The starting design is a nanobody (VHH) modelled against a mostly helical surface of its target, a prophage protein from Enterobacteriaceae.

Target sequence: MHNKTTPNAAAAALTTLMHALIDIECTAELAQGEEQKDRTQFALECIRYIATRSLNDAKNILVADCENGGGYA

Starting nanobody: EVQLVESGGGLVQPGGSLRLSCAASGFTFSLSVFSWVRQAPGKGLEWIGVIFLSGTAMYNPSLKSLVTISRDNSKNTLYLQMNSLRAEDTATYYCARVRRGRGRRPGGPYDIWGQGTTVTVSS

Every structure and binding effect here comes from a model's prediction of the interface, not from measurement. Numbering is sequential along each chain rather than by an antibody scheme, and residues belong to the binder unless marked as the target's.

In CDR2, Phe52 rests against target Asp23 and Ile50, and Met58 against target Phe42 and Cys46. Leu53 covers target His19 and Ile22 while its backbone hydrogen-bonds to target Asp23. Val33 of CDR1 touches target Cys26, and Val50, Val98, Pro109 and Tyr110 gather around target Leu30. In CDR3, Arg99 and Arg100 form salt bridges with target Glu29 and Glu25, respectively.

## Trial 1: Pro109 and Tyr110

The variant with Pro109 to Leu and Tyr110 to Leu is predicted to have much lower affinity than the starting design. Both original residues lie against target Leu30, and without them the binder cannot be placed reliably. Leucine is also hydrophobic, so ring shape or proline's backbone constraint may be what is missing. The start remains the working design.

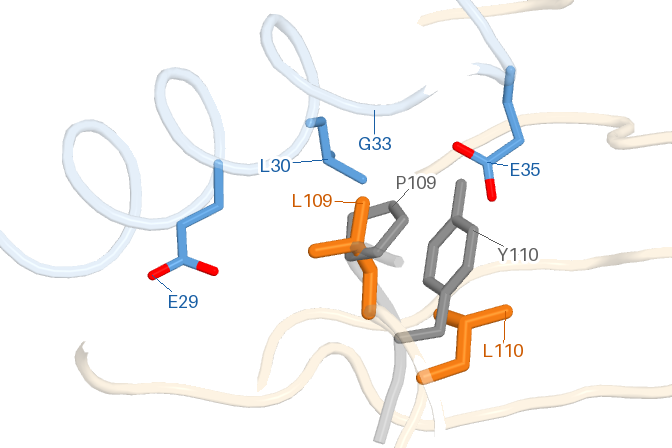
Pro109 to Leu and Tyr110 to Leu near target Glu29, Leu30 and Glu35, with old side chains gray, new ones orange and target residues blue. Each close-up shows one of several predicted models, with close polar atoms joined by dashes; a bond that most other predictions lack is treated as absent in the text.

## Trial 2: Met58

Set the Met58 to Gln variant beside the working design, and the two are predicted to bind about equally. Glutamine keeps the contact with target Cys46 and gives up target Phe42, while Val98 picks up target Glu29. A polar side chain of similar length apparently serves as well as methionine. The substitution is not kept.

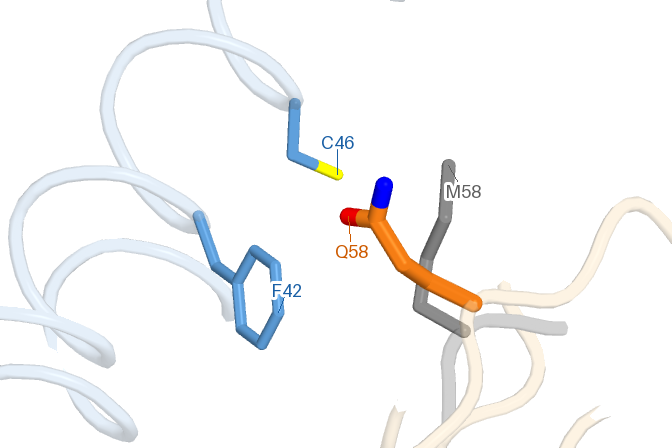
Met58 to Gln beside target Phe42 and Cys46.

## Trial 3: Met58 and Arg104

Met58 to Trp with Arg104 to Gln produces tighter predicted binding than the working design. Tryptophan retains target Phe42 and Cys46 and extends to target Glu45 and Tyr49. Position 104 has no lasting contact in either form, so the broad indole ring is the likelier cause, though the trial does not isolate it. Both substitutions are carried forward.

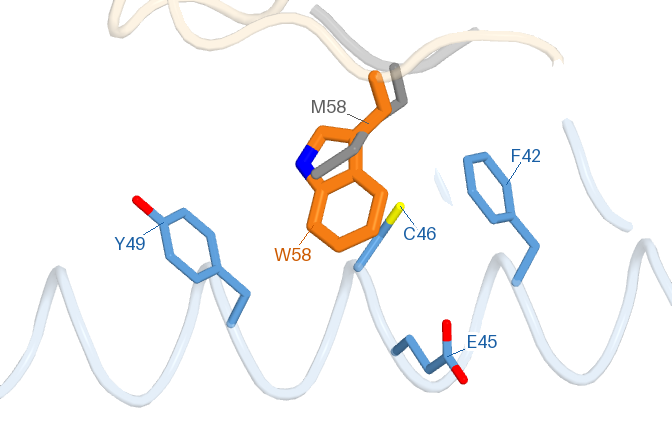
Met58 to Trp among target Phe42, Glu45, Cys46 and Tyr49.

## Trial 4: Phe52 and Arg99

Relative to the working design, Phe52 to His with Arg99 to His is predicted to disfavor complex formation. His52 still meets target Asp23 and Ile50 and adds a hydrogen bond to target Thr27. His99 hydrogen-bonds to target Glu29, which Arg99 only grazes in the current model, while Trp58 loses target Glu45. The new bonds may not repay the cost of removing polar groups from water. Neither substitution is kept.

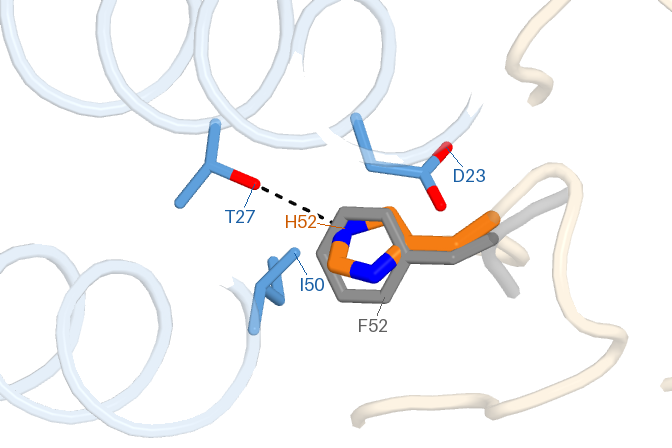
Phe52 to His with target Asp23, Thr27 and Ile50.

## Trial 5: Phe52 and Trp58

Modelled against the target, Phe52 to Trp with Trp58 to Met shows a loss in affinity. Trp52 adds target Cys46 and a hydrogen bond to target Thr27. Met58, however, holds only target Phe42, giving up target Glu45, Cys46 and Tyr49, and framework Trp47 loses target Phe42. Either substitution could be responsible, and both are dropped.

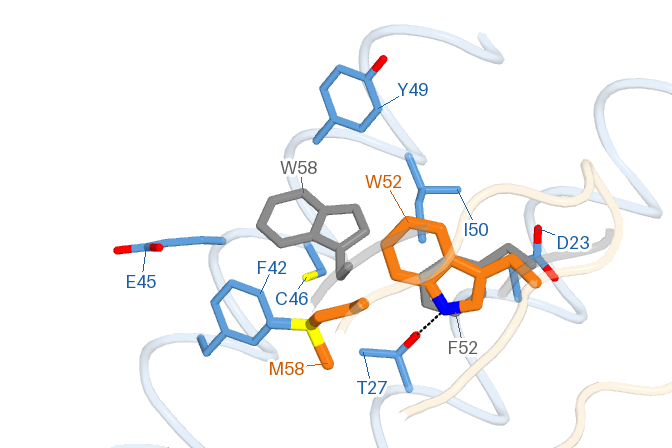
Phe52 to Trp and Trp58 to Met around target Asp23, Thr27, Phe42 and Cys46.

## Trial 6: Thr56

Under Thr56 to Trp, the interface is expected to become stronger. Threonine's hydrogen bond to target Arg53 gives way to ring packing against target Tyr49, Ile50 and Arg53. Elsewhere Leu31 reaches target His19, Val50 reaches target Phe42 and Phe52 reaches target Cys46. An indole can lie along both aromatic rings and arginine side chains, which probably suits this patch better than a small polar group does. Trp56 joins the working design.

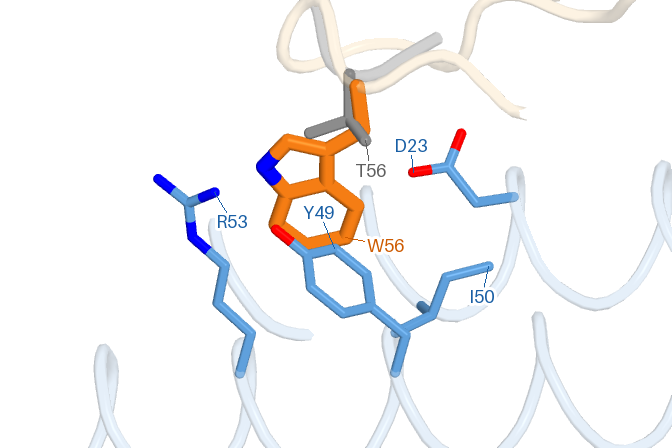
Thr56 to Trp beside target Tyr49, Ile50 and Arg53.

## Trial 7: Trp58

Trp58 to Leu is predicted to roughly preserve affinity. With Trp56 present, Trp58 touches only target Phe42 and Cys46, and leucine touches target Phe42 and Glu45. Arg99 loses its salt bridge to target Glu29 with no evident net cost. Position 58 seems not to need tryptophan's full bulk in this setting, but the working design stays as it is.

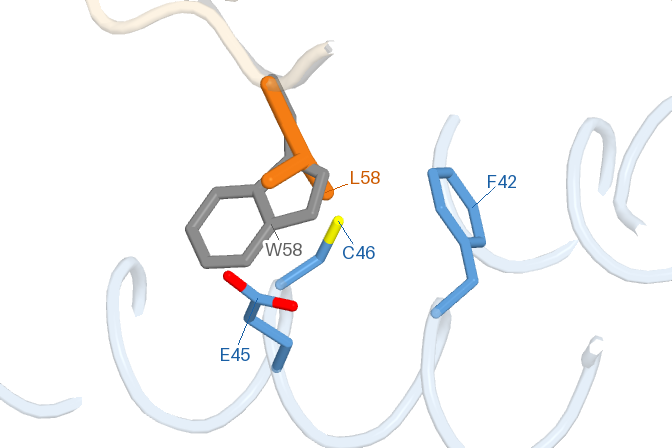
Trp58 to Leu with target Phe42, Glu45 and Cys46.

## Trial 8: Trp56 and Trp58

The variant with Trp56 to Thr and Trp58 to Arg is predicted to bind much more weakly than the working design. Thr56 makes no lasting contact, so the packing against target Tyr49, Ile50 and Arg53 goes, as do the neighbouring contacts gained in trial 6. Arg58 still touches target Phe42 and Cys46, although its charge may add a cost on that nonpolar surface. Both tryptophans stay.

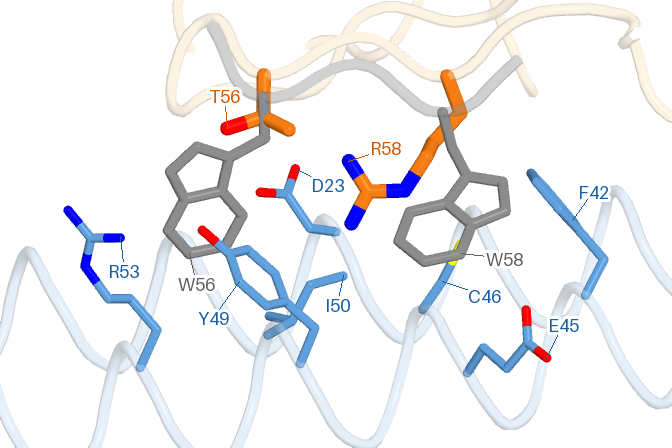
Trp56 to Thr and Trp58 to Arg along target Phe42, Cys46, Tyr49, Ile50 and Arg53.

## Trial 9: Ser54 and Trp58

Compared with the working design, Ser54 to Leu with Trp58 to Tyr produces tighter computed binding. Ser54 has no stable partner, whereas Leu54 lies against target Tyr49 and Arg53 and forms a backbone hydrogen bond to target Asp23. Tyr58 keeps a ring on target Phe42 and Cys46 while also touching and hydrogen-bonding to target Glu45. Each pairs packing with a polar bond, so either or both may help, and both are carried forward.

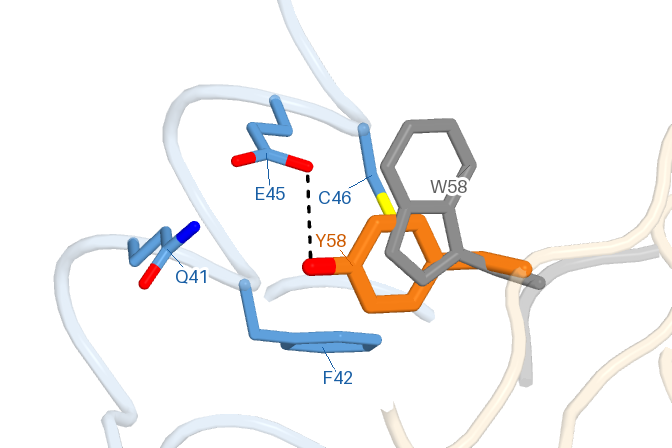
Trp58 to Tyr beside target Gln41, Phe42, Glu45 and Cys46.

## Trial 10: Val33 and Pro109

Val33 to Tyr with Pro109 to His seems, in the model, to strongly disfavor the complex. Val33 sits on target Cys26 and Pro109 on target Glu29 and Leu30, but the variant has no trustworthy placement from which to read new contacts. Tyrosine may be too large, or the loop may need proline. The pair is discarded.

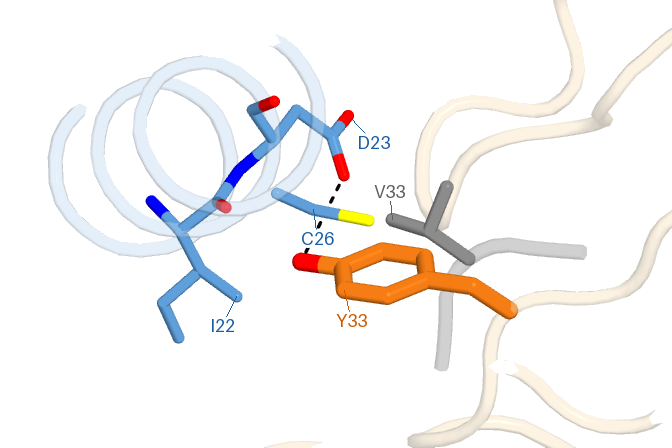
Val33 to Tyr near target Ile22, Asp23 and Cys26.

## Trial 11: Leu54 and Tyr110

Leu54 to Tyr with Tyr110 to Trp gives a large loss in predicted affinity. In the working design, Leu54 meets target Asp23, Tyr49 and Arg53, while Tyr110 touches target Leu30 and hydrogen-bonds to target Glu35. How the variant docks is uncertain. Both side chains grow, so crowding is plausible, and neither substitution is kept.

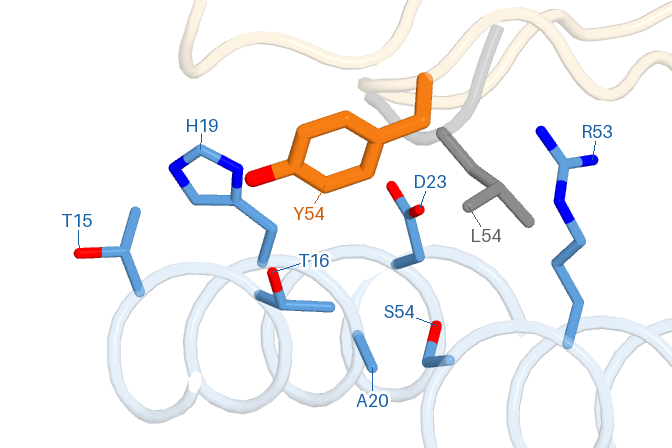
Leu54 to Tyr, laid onto the earlier design's pose, near target His19, Ala20, Asp23 and Arg53.

## Trial 12: Gly101 and Tyr110

Under Gly101 to Pro and Tyr110 to Arg, the interface is expected to become far weaker. Gly101 only brushes target Glu25 and Glu29, but glycine permits backbone shapes that proline forbids. Arginine, meanwhile, removes the aromatic ring beside target Leu30 and Glu35. The model settles on no clear arrangement, so these explanations remain guesses. The working design is unchanged.

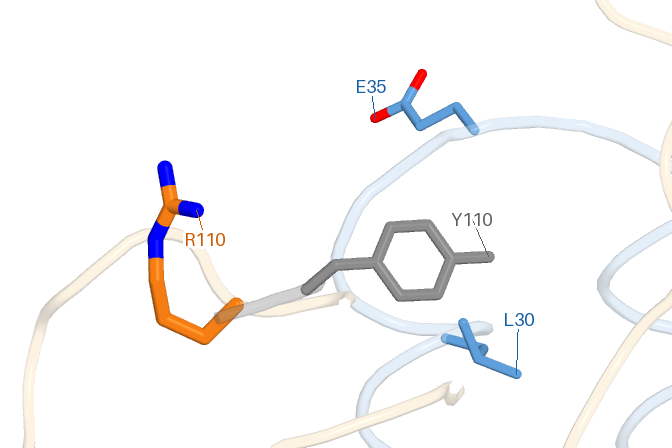
Tyr110 to Arg beside target Leu30 and Glu35.

## Trial 13: Phe52

Phe52 to Trp, on its own, is predicted to lower affinity sharply. Tryptophan keeps target Asp23, Cys46 and Ile50 and adds target Cys26, Thr27, Leu30 and Phe42, so the local contacts do not explain the result. Elsewhere, Tyr110 loses its hydrogen bond to target Glu35. Perhaps the larger ring wedges into the middle of the interface and disturbs the surrounding fit, since touching more need not mean fitting better. Phe52 stays.

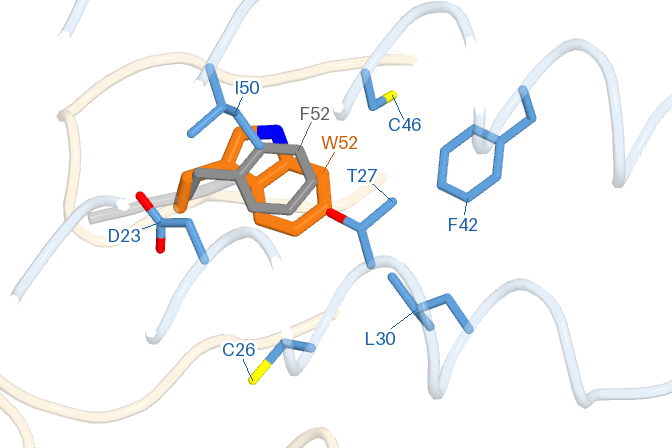
Phe52 to Trp among target Asp23, Cys26, Thr27, Leu30, Phe42, Cys46 and Ile50.

## Trial 14: Trp56

Next to the working design, the Trp56 to Met variant is predicted to bind more weakly. Trp56 now rests on target Cys46 and Tyr49, whereas methionine meets target Tyr49 and Ile50. Leu54 also comes away from target Tyr49 and Arg53, and Val98 from target Glu29. The rigid ring may support its neighbours in a way that a flexible chain cannot. Trp56 is retained.

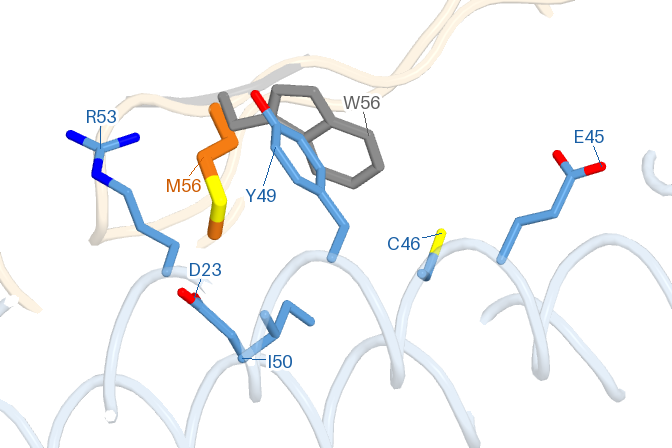
Trp56 to Met with target Cys46, Tyr49, Ile50 and Arg53.

## Trial 15: Tyr58

Tyr58 to Phe produces looser predicted binding than the working design. The substitution removes only a hydroxyl. The ring keeps target Phe42 and Cys46 and gains target Tyr49, but loses both its packing and its hydrogen bond with target Glu45. Leu54 and Trp56 also change partners, suggesting that the bond helps position CDR2. Tyr58 stays.

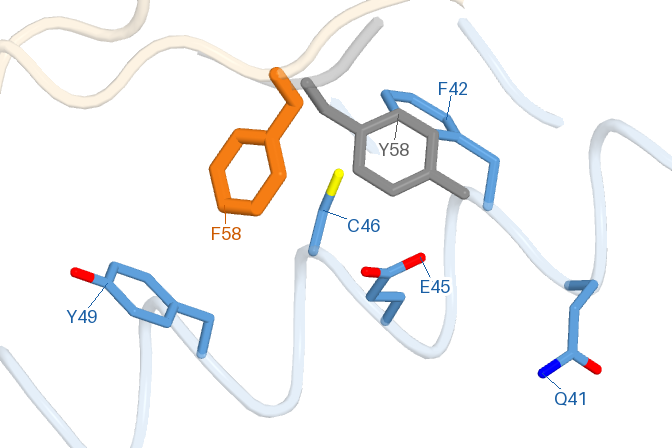
Tyr58 to Phe beside target Phe42, Glu45, Cys46 and Tyr49.

## Trial 16: Val50 and Pro109

Val50 to Arg with Pro109 to Arg is predicted to strongly disfavor complex formation. Val50 touches target Leu30 and Phe42, and Pro109 touches target Glu29 and Leu30. The variant cannot be positioned with confidence. Despite the nearby target glutamates, long charged side chains probably fit poorly around target Leu30. Both are rejected.

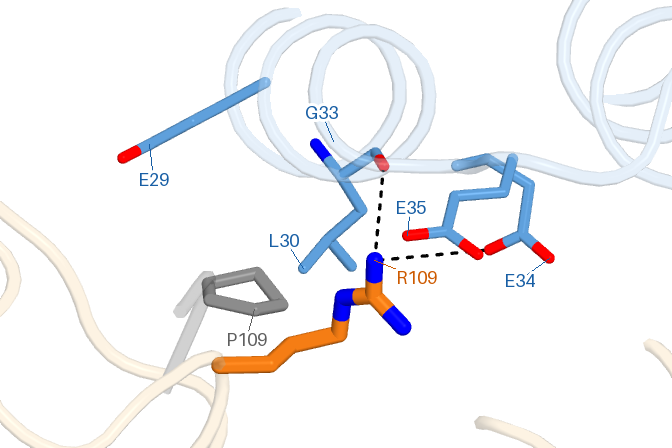
Pro109 to Arg near target Glu29, Leu30, Glu34 and Glu35.

## Trial 17: Leu53 and Val98

Modelled against the target, Leu53 to Gly with Val98 to Leu shows a large loss in affinity. Glycine keeps the backbone hydrogen bond to target Asp23 but has no side chain to cover target His19 and Ile22. Leu98 holds target Cys26 and Leu30 but loses target Glu29, and Arg100 leaves target Cys26. A gap at 53 and extra bulk at 98 may both contribute. Neither substitution is kept.

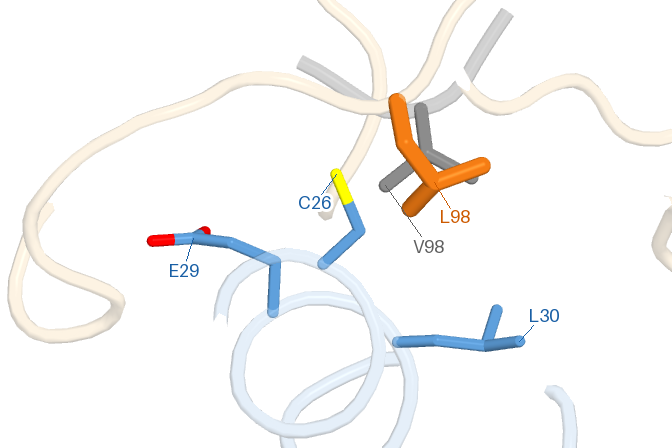
Val98 to Leu with target Cys26, Glu29 and Leu30.

## Trial 18: Trp56 and Arg105

With Trp56 to Ile and Arg105 to Lys, the interface is expected to weaken. Isoleucine keeps target Tyr49 but not target Cys46. Arg105 forms a salt bridge with target Glu29 and a hydrogen bond with target Gln32, whereas lysine merely skims the latter, so charge alone seems unable to preserve those contacts. Tyr58 and Tyr110 also lose their hydrogen bonds. The pair is dropped.

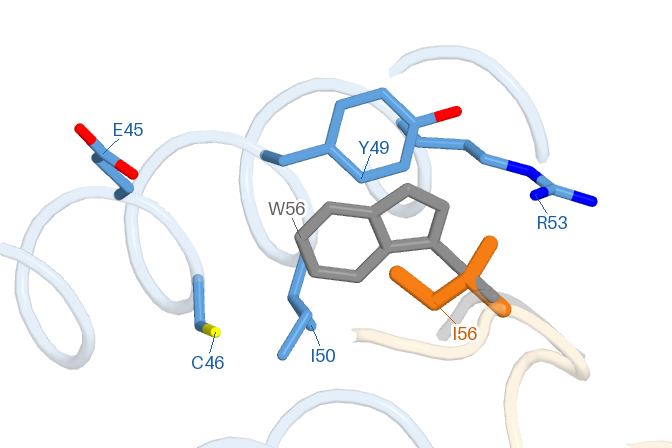
Trp56 to Ile beside target Cys46, Tyr49 and Ile50.

## Trial 19: Leu54 and Trp56

The variant with Leu54 to Ser and Trp56 to Asn is predicted to bind far more weakly than the working design. Ser54 hardly reaches target Asp23, and Asn56 only grazes target Tyr49 and Arg53. The hydrogen bonds from Tyr58 to target Glu45 and from Tyr110 to target Glu35 also go. Small polar residues apparently cannot replace the hydrophobic cover over target Tyr49, and neither is adopted.

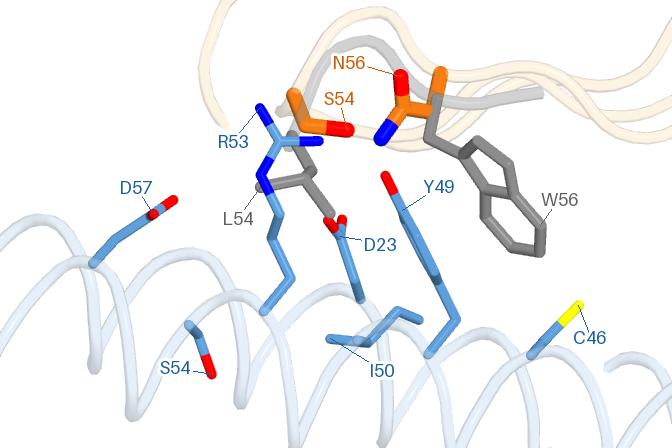
Leu54 to Ser and Trp56 to Asn near target Asp23, Cys46, Tyr49 and Arg53.

## The final design and what the target wants

The best design is the one from trial 9. It carries Ser54 to Leu, Thr56 to Trp, Met58 to Tyr and Arg104 to Gln, and is predicted to bind far better than the start, with a confidently modelled interface.

Final sequence: EVQLVESGGGLVQPGGSLRLSCAASGFTFSLSVFSWVRQAPGKGLEWIGVIFLLGWAYYNPSLKSLVTISRDNSKNTLYLQMNSLRAEDTATYYCARVRRGRGQRPGGPYDIWGQGTTVTVSS

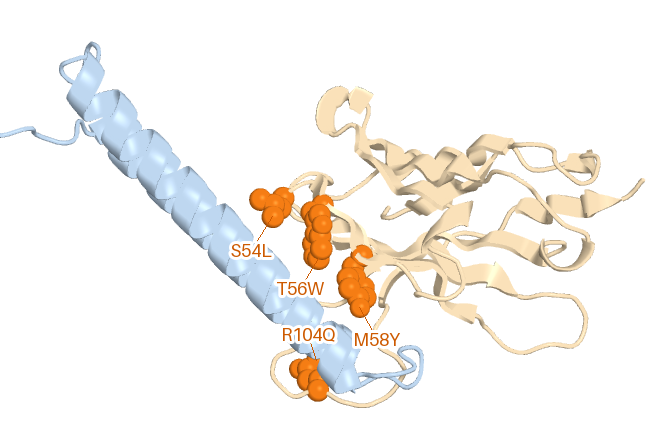
The whole final complex, with the target pale blue, the binder pale orange and the side chains that differ from the start as orange spheres.

The predictions favor a CDR2 that spreads hydrophobic and aromatic side chains along the target's helical surface from Phe42 to Arg53. Single substitutions support tryptophan over threonine or methionine at 56, and tyrosine over phenylalanine at 58, where the hydroxyl reaches target Glu45. At 52, phenylalanine fares much better than the larger tryptophan. Leucines at 53 and 54 combine packing with backbone bonds to target Asp23, although their support comes only from paired substitutions.

Around target Cys26 and Leu30, the predictions favor keeping the compact Val33, Val50, Val98 and Pro109 and the aromatic Tyr110. Every trial that alters them fares far worse, though none tests one alone. Arg99, Arg100 and Arg105 supply charge partners for target Glu25 and Glu29. The changes to avoid appear to be added bulk or charge in this snug region, small or polar residues at 53, 54 and 56, and new contacts gained at the expense of the surrounding fit.